# Mutations in a minibinder against sirohydrochlorin chelatase

Target, sirohydrochlorin chelatase from Oceanobacillus kapialis: MKHITIIIYHGSPNEEKNKSFLRMIERLQTDLHNKVVGCFLEFGSPLWKDTWCTYSKGYQLTILPLIFLRGKHYEEDIIGKELEVNPSVNLLSPLVEDSLFRDYIQQNYRIKGPLVLAAHGSDHNTAGEALSKMARELSVSASTPCMSVLLVDKNSTNKLADFHQEFGSFSVIPFTFGKGKVYQEIKELPNTGISFHMLEPLSFNKVIERYILEKMTLKEGS

Starting minibinder: MDLDKLSKKQLRAVLKVALKKLVDLGVSEELFDKVQKVLFRGMESGFSKKDLQKRIKANFKIYKKAGILDKVLDEIESTDLDEVDV

This is the structural model for those sequences.
């Protein structure tokens, strides 16, 4: 049975982001033995639903959602009854739950001082717990204070003020693909007078591409 | 455990090993935050050996009240502190 890797990106109204994702898929294909297919939840082609219809039978599937946290898209749009009962499908966890992803974050950002992990979040209760756990793991590995905040948490601005009072100036890792509306909302979250700086968000470049290559190479056994 | 006999590098190793054990035990966010606050407040300028000893001792009291001190000490004592990347 042939093996196919499906990589799911939410998609963006900004077509350059969608094209950048597809170019990354093309580069990944040159380094992987198995077929690699990129698709979108919204705003691009092919859509996840159409991709599922094309490949749901006759293939062994590994599905990598490029989604940071569990939430509505992971639970409702990607997970379905057909996926849960299909033994030919290996659905990978959201990025924040993957220890290999944490390693790539630590390598990419060279953490040196107080750190905040920031994301949009969701109503899903475990999303905040997963990000908070990652912050604790980074605190250990980098030997620095770390915390997490979600835009959906109305206490986030106060939590950032308390963190600043305890530890001083901090850096923020925004869990977004590129600089968009969510990135700007994260940047505006601290009160006036808080000393911080935003680190560059991930994009479809060498960092995430190398993570995907290592993740998929372990699956291929090569 | 006699913290007075450890080098500054070994004290940093104790700090890191203890934090790692807290994560492995799945302690609450509240407990981890309390420990983090004791260990890292004012750290940007570095700590003397005495500062590290004092902060680690304060955290041992927190571990004892939380019922996990023996587990943390077992992890520290089973670790070659000179091999810890600090």
């Amino acid at each position: 049975m042939k093996h196919i890797t499906i990589i799911i990106y939410h998609g963006s109204p900004n077509e350059e982001k969608n094209k950048s994702f597809l170019r990354m898929i093309e580069r990944l294909q040159t380094d992987l033995h198995n077929k690699v297919v990129g698709c979108f939840l919204e705003f691009g082609s092919p859509l996840w639903k159409d991709t599922w219809c094309t490949y749901s039978k006759g293939y062994q599937l590994t599905i990598l959602p490029l989604i940071f946290l569990r939430g509505k898209h992971y639970e409702e749009d990607i997970i379905g009854k057909e996926l849960e009962v299909n033994p030919s499908v290996n659905l990978l966890s959201p990025l924040v739950e993957d220890s290999l992803f944490r390693d790539y974050i630590q390598q990419n950002y060279r953490i040196k001082g107080p750190l905040v992990l920031a994301a949009h979040g969701s109503d899903h209760n475990t999303a905040g717990e997963a990000l908070s756990k990652m912050a604790r793991e980074l605190s250990v590995s980098a030997s620095t204070p770390c915390m997490s905040v979600l835009l959906v948490d109305k206490n986030s601005t106060n939590k950032l003020a308390d963190f600043h009072q305890e530890f001083g100036s901090f850096s923020v890792i925004p869990f977004t693909f590129g600089k968009g509306k969510v990135y700007q909302e994260i940047k505006e979250l601290p009160n006036t007078g808080i000393s911080f700086h935003m680190l560059e968000p991930l994009s479809f470049n060498k960092v995430i591409e190398r993570y995907i290559l290592e993740k998929m190479t372990l699956k291929e056994g090569s | 455990m006699d913290l007075d006999k450890l080098s500054k590098k070994q004290l940093r190793a104790v700090l890191k090993v203890a934090l790692k054990k807290l994560v492995d035990l799945g302690v609450s966010e509240e407990l981890f935050d309390k420990v983090q606050k004791v260990l890292f407040r004012g750290m940007e300028s570095g700590f003397s050996k005495k500062d590290l000893q004092k902060r680690i001792k304060a955290n041992f009291k927190i571990y004892k009240k939380a019922g996990i001190l023996d587990k943390v000490l077992d992890e520290i004592e089973s670790t070659d502190l000179d091999e810890v990347d600090v």

The target site comprised a helical stretch from S132 to S141, the loop S143–P145, the strand residue C146, and E166 and F167 on another helix. The binder's first helix met R136, V140 and S141, while its second helix and the following loop reached from S132 to E166 and F167. Throughout, residues numbered above 100 are the target's, and all others are the 86-residue binder's.

Every structure and binding outcome described here was computed, not measured. Each variant was built on, and compared with, the best design so far.

## 1. F40H

F40, on the binder's second helix, packed against the target's S143, T144, P145 and F167. Histidine in its place was predicted to weaken binding greatly. H40 kept the other contacts but lost S143, and E29 lost its hydrogen bond to S132. A smaller, more polar ring probably covered the nonpolar surface of P145 and F167 less well.

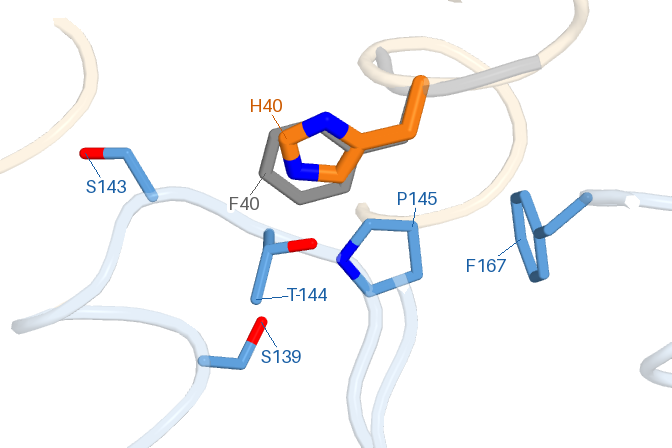
F40H beside target S139, S143, T144, P145 and F167, with the old side chain in gray, the new one in orange and target residues in blue. Dashes in these pictures mark polar contacts in a single prediction; only those that persist from model to model count as bonds in the text.

## 2. K37M+F40Y

On the second helix, K37 lay against E166, and F40 against the target loop and F167. The pair of mutations weakened predicted binding. M37 shifted to F167, while Y40 left F167 and hydrogen-bonded to S139 and its backbone; K16 also lost S141. The new bonds may not have made up for the altered packing, though neither mutation was tested alone.

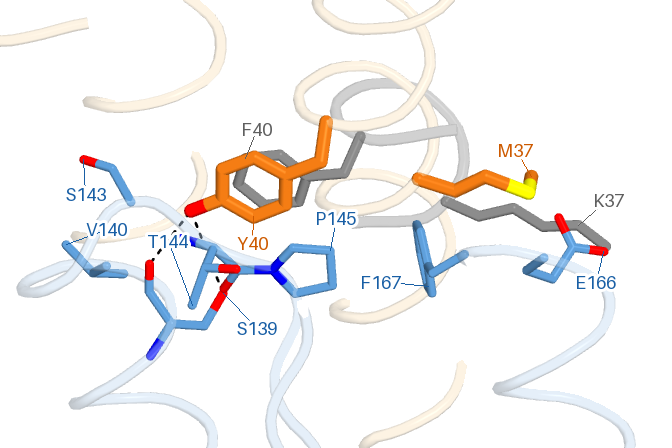
K37M+F40Y with target S139, V140, S143, T144, P145, E166 and F167.

## 3. K20Y+Q36M

K20, on the first helix, rested on V140. Q36, on the second, packed on P145 and hydrogen-bonded to S139 and the C146 backbone. Binding was predicted to be much weaker, and no reliable complex emerged. Methionine cannot reproduce the glutamine amide's hydrogen bonds, a plausible cause, but the bulky tyrosine could also have contributed.

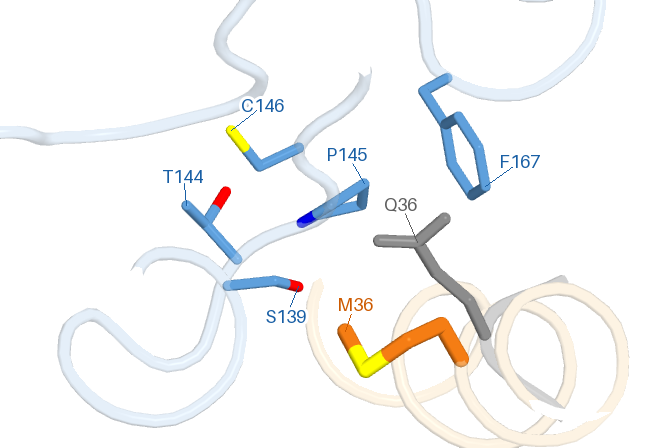
Q36M with target S139, T144, P145, C146 and F167.

## 4. G26D

G26, in the loop between the first two helices, had no steady contact with the target. Aspartate here was predicted to strengthen binding, and the mutation was carried forward. D26 only grazed K133 and R136, so the benefit may have come from placing a negative charge near these basic residues.

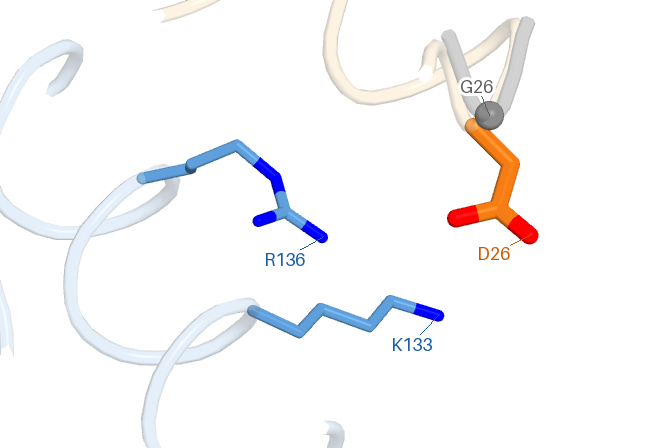
G26D with target K133 and R136.

## 5. L15M+E29D+Y63A

E29, on the second helix, hydrogen-bonded to S132; L15 on the first helix and Y63 on the third made no lasting target contact. Together the mutations strengthened predicted binding, and all three were kept. D29 retained the S132 bond and added a salt bridge to R136. D26 now also paired with R136, and L19 packed on V140. The shorter acid may have suited the arginine better, although effects of M15 and A63, both still out of contact, could not be excluded.

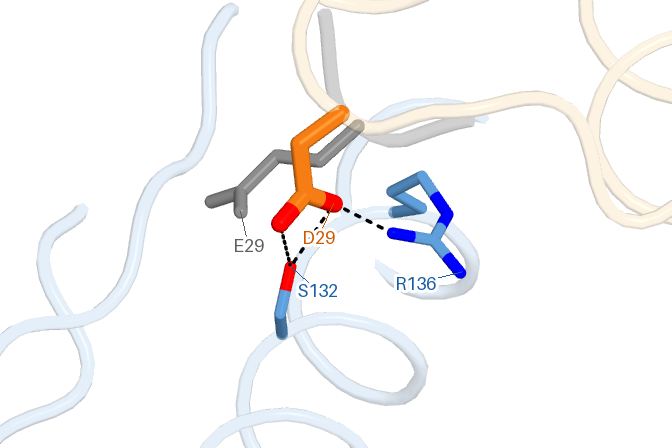
E29D with target S132 and R136.

## 6. F40A+M43A

F40 covered the target loop and F167, and M43, in the loop after the second helix, brushed S143 and P145. A large loss of binding was predicted. A40 reached only P145, A43 made no steady contact, and L19 left V140, though V27 gained a backbone hydrogen bond to R136. Removing the ring was the likelier cause, given how little M43 had touched.

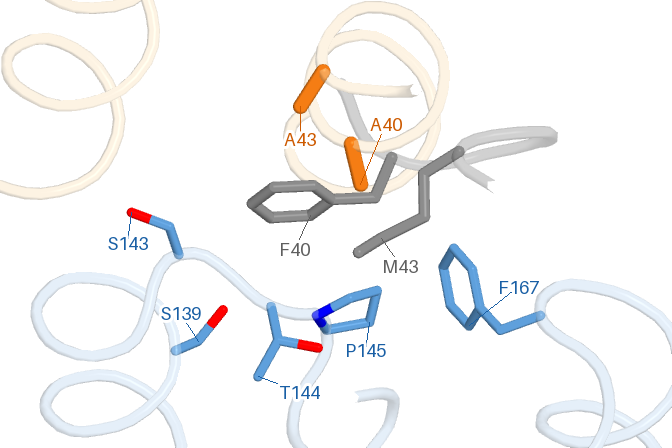
F40A+M43A with target S139, S143, T144, P145 and F167.

## 7. L19F

L19, on the first helix, packed on V140. Phenylalanine left predicted binding essentially unchanged and was not adopted. F19 reached both S139 and V140, M43 packed on P145, and V27 formed a backbone hydrogen bond to R136. However, D29 lost its S132 bond and F32 lost S139, so gains and losses may have cancelled.

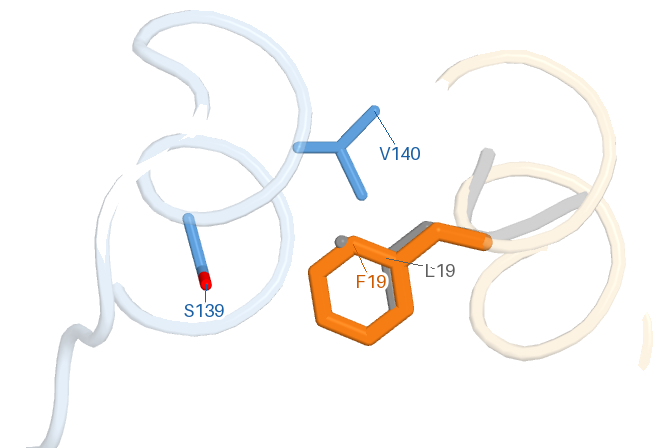
L19F with target S139 and V140.

## 8. K37N+F40K

K37 lay against E166, next to the patch covered by F40. This variant was predicted to weaken binding severely, and it could not be placed on the target with confidence. A charged, flexible lysine was probably a poor substitute for the ring over P145 and F167, though the share due to N37 was unknown.

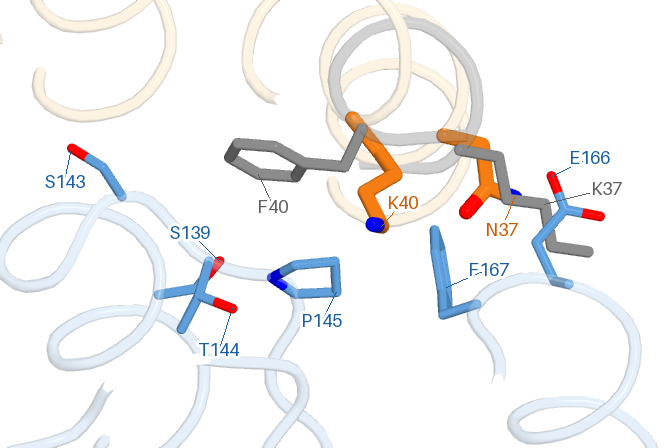
K37N+F40K with target S139, S143, T144, P145, E166 and F167.

## 9. F32G

F32, on the second helix, packed on R136 and S139. Predicted binding fell sharply with glycine. G32 made no steady contact, and K16 lost a hydrogen bond to the S141 backbone. Removing the side chain probably left a gap at the interface, and glycine may also have destabilized the helix.

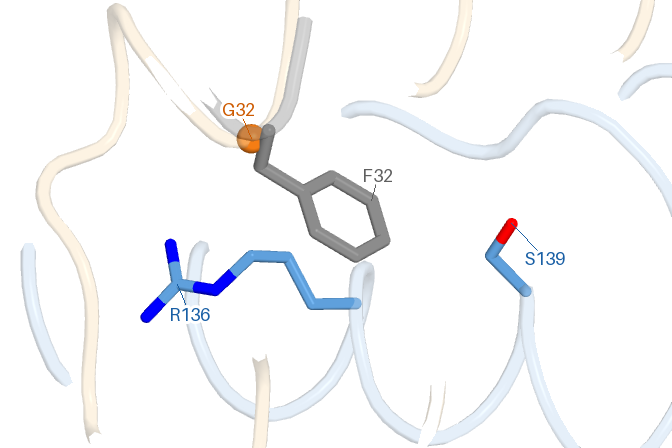
F32G with target R136 and S139.

## 10. L19Y+Q36E+K37R

L19 touched V140, Q36 engaged S139, P145 and the C146 backbone, and K37 touched E166. The combination was predicted to weaken binding greatly and gave no dependable binding mode. Glutamate lacks the amide's hydrogen-bond donor, which may have mattered, but the three effects could not be separated.

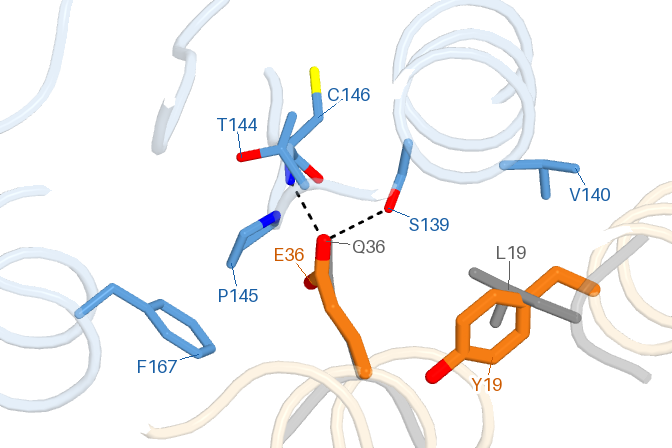
L19Y and Q36E with target S139, V140, T144, P145, C146 and F167.

## 11. F32H+L39Q

F32 lay against R136 and S139, whereas L39, on the same helix, had no steady target contact. Stronger binding was predicted, and this became the best design so far. H32 still packed on R136 and now hydrogen-bonded to S139, while Q39 remained out of contact. L19 gained S139 and V23 gained E137, but K16 lost S141 and Q36 lost its S139 bond. A polar ring plausibly suited both the arginine and the serine, although Q39 may have contributed.

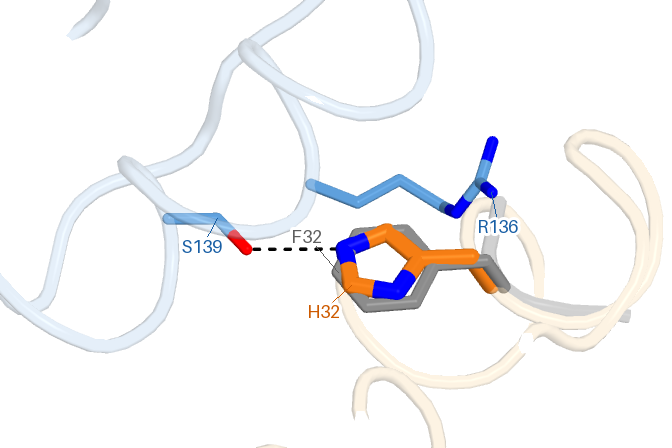
F32H with target R136 and S139.

## 12. R41E

R41, just past the second helix, packed on E166 and formed a salt bridge with it. Reversing the charge was predicted to weaken binding. E41 made only glancing contact with E166 and F167, probably because an attractive charge pair had become a repulsive one.

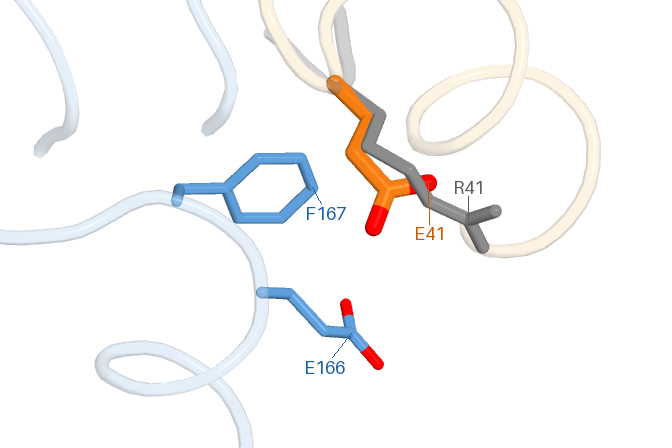
R41E with target E166 and F167.

## 13. L19K+K20R

L19 packed on S139 and V140, and K20 on V140. With both mutations, predicted binding was weaker. Both new residues still touched V140, and Q36 and M43 gained packing on F167 and P145, respectively. K19 and Q36 hydrogen-bonded to S139, while H32 no longer did. A charge at position 19 may have been unfavorable beside the nonpolar V140, though R20 was not tested separately.

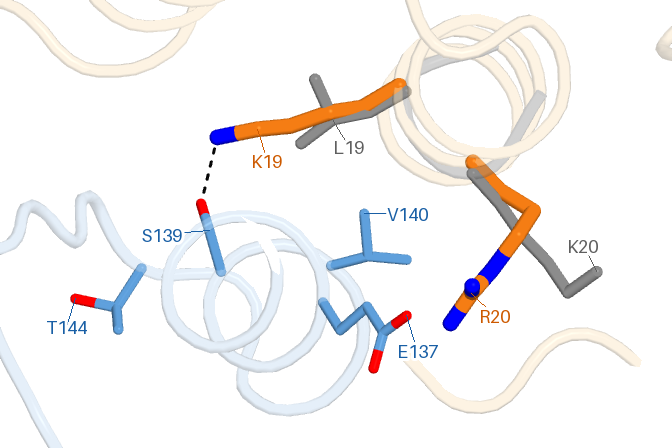
L19K+K20R with target E137, S139, V140 and T144.

## 14. D29H

D29 hydrogen-bonded to S132 and formed a salt bridge with R136. Histidine was predicted to weaken binding substantially. H29 scarcely reached either partner, and D26 now sat near the like-charged E129. The result suggested that a carboxylate here helped anchor this end of the interface.

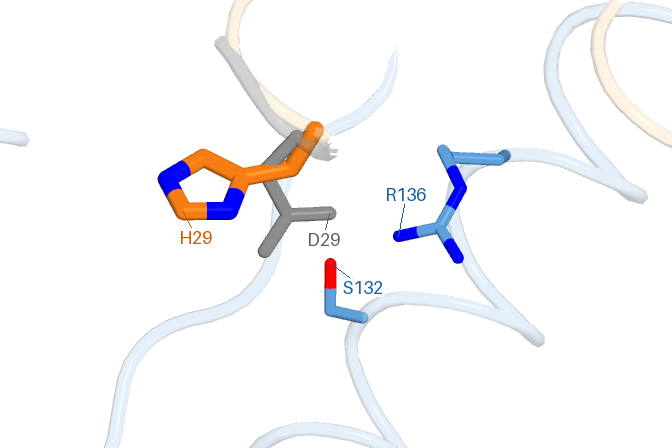
D29H with target S132 and R136.

## 15. L19V+D26F+R41V

L19 packed on S139 and V140, while D26 and R41 formed salt bridges with R136 and E166, respectively. Predicted binding was far weaker. V19 and F26 only skimmed V140 and R136, and V41 touched E166 without a charge to pair with it. K16 also left V140, though V23 gained it, and the S139 bond passed from H32 to Q36. Losing both salt bridges along with some packing probably explained the drop.

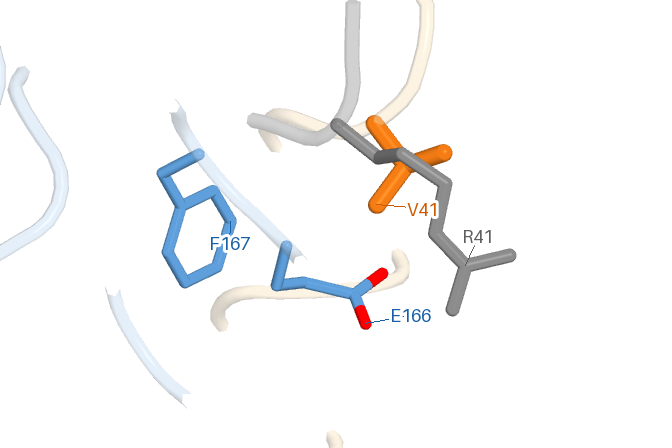
R41V with target E166 and F167.

## 16. H32L+R41A

H32 packed on R136 and hydrogen-bonded to S139, and R41 paired with E166. These mutations were predicted to weaken binding greatly. L32 kept only the R136 packing, and A41 hardly touched E166 or F167. D26 lost its salt bridge, L19 lost S139 and V23 lost E137. New bonds from D33 to R136 and from Q36 to R136 and S139 apparently did not compensate for the combined losses.

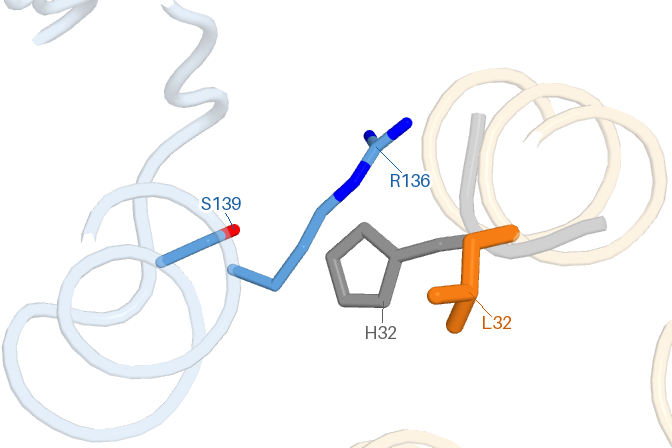
H32L with target R136 and S139.

## 17. L19A

L19 rested on S139 and V140. Shortening it to alanine weakened predicted binding. A19 barely reached V140, and Q36 again replaced H32 as the hydrogen-bond partner of S139. Since phenylalanine had been tolerated, this position seemed to need nonpolar bulk.

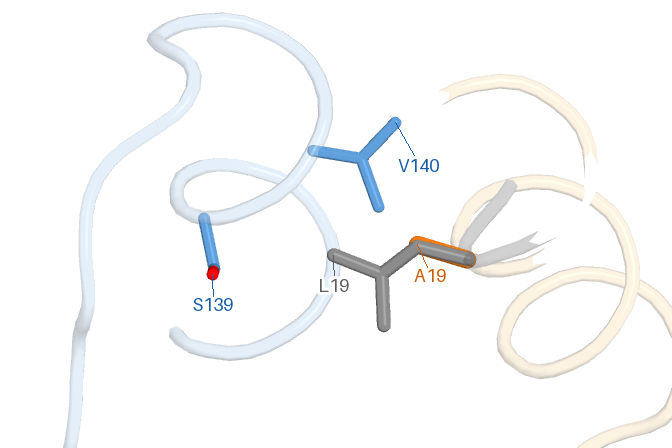
L19A with target S139 and V140.

## The resulting design

The best design overall was variant 11, carrying L15M+G26D+E29D+F32H+L39Q+Y63A. It was predicted to bind much more strongly than the starting design, with a confidently modelled interface.

Final sequence: MDLDKLSKKQLRAVMKVALKKLVDLDVSDELHDKVQKVQFRGMESGFSKKDLQKRIKANFKIAKKAGILDKVLDEIESTDLDEVDV

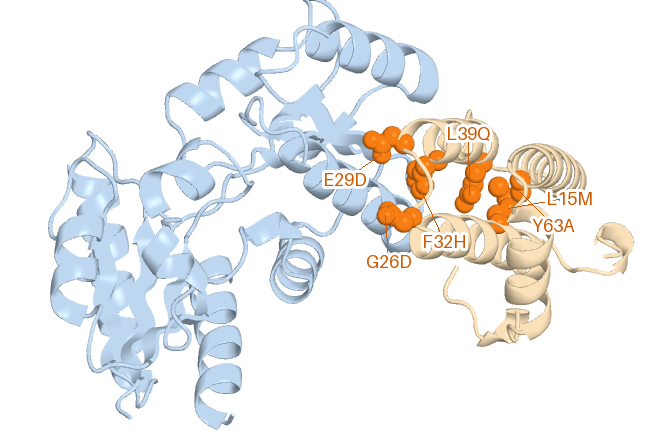
The final complex, with the target in pale blue, the binder in pale orange and side chains that differ from the start as orange spheres.

## What the predictions favor for this target

The predictions favored complementary charges at both ends of the site: aspartates at binder positions 26 and 29 facing R136, the latter also bonding to S132, and arginine at 41 facing E166. Between them, they favored phenylalanine at 40 over the S143–P145 loop and F167, and leucine or phenylalanine at 19 against V140, alongside K16 and K20. Position 32 did well with a ring against R136, and best in the design where histidine also bonded to S139. Glutamine at 36, bonded to the C146 backbone, and lysine at 37, against E166 and F167, appeared worth keeping, although both were changed only in combinations.

The predictions argued against polar or small replacements at 40, small side chains at 19 or 32, loss of the acid at 29, and a negative charge opposite E166. Extra hydrogen bonds did not rescue variants that gave up this packing or charge pairing.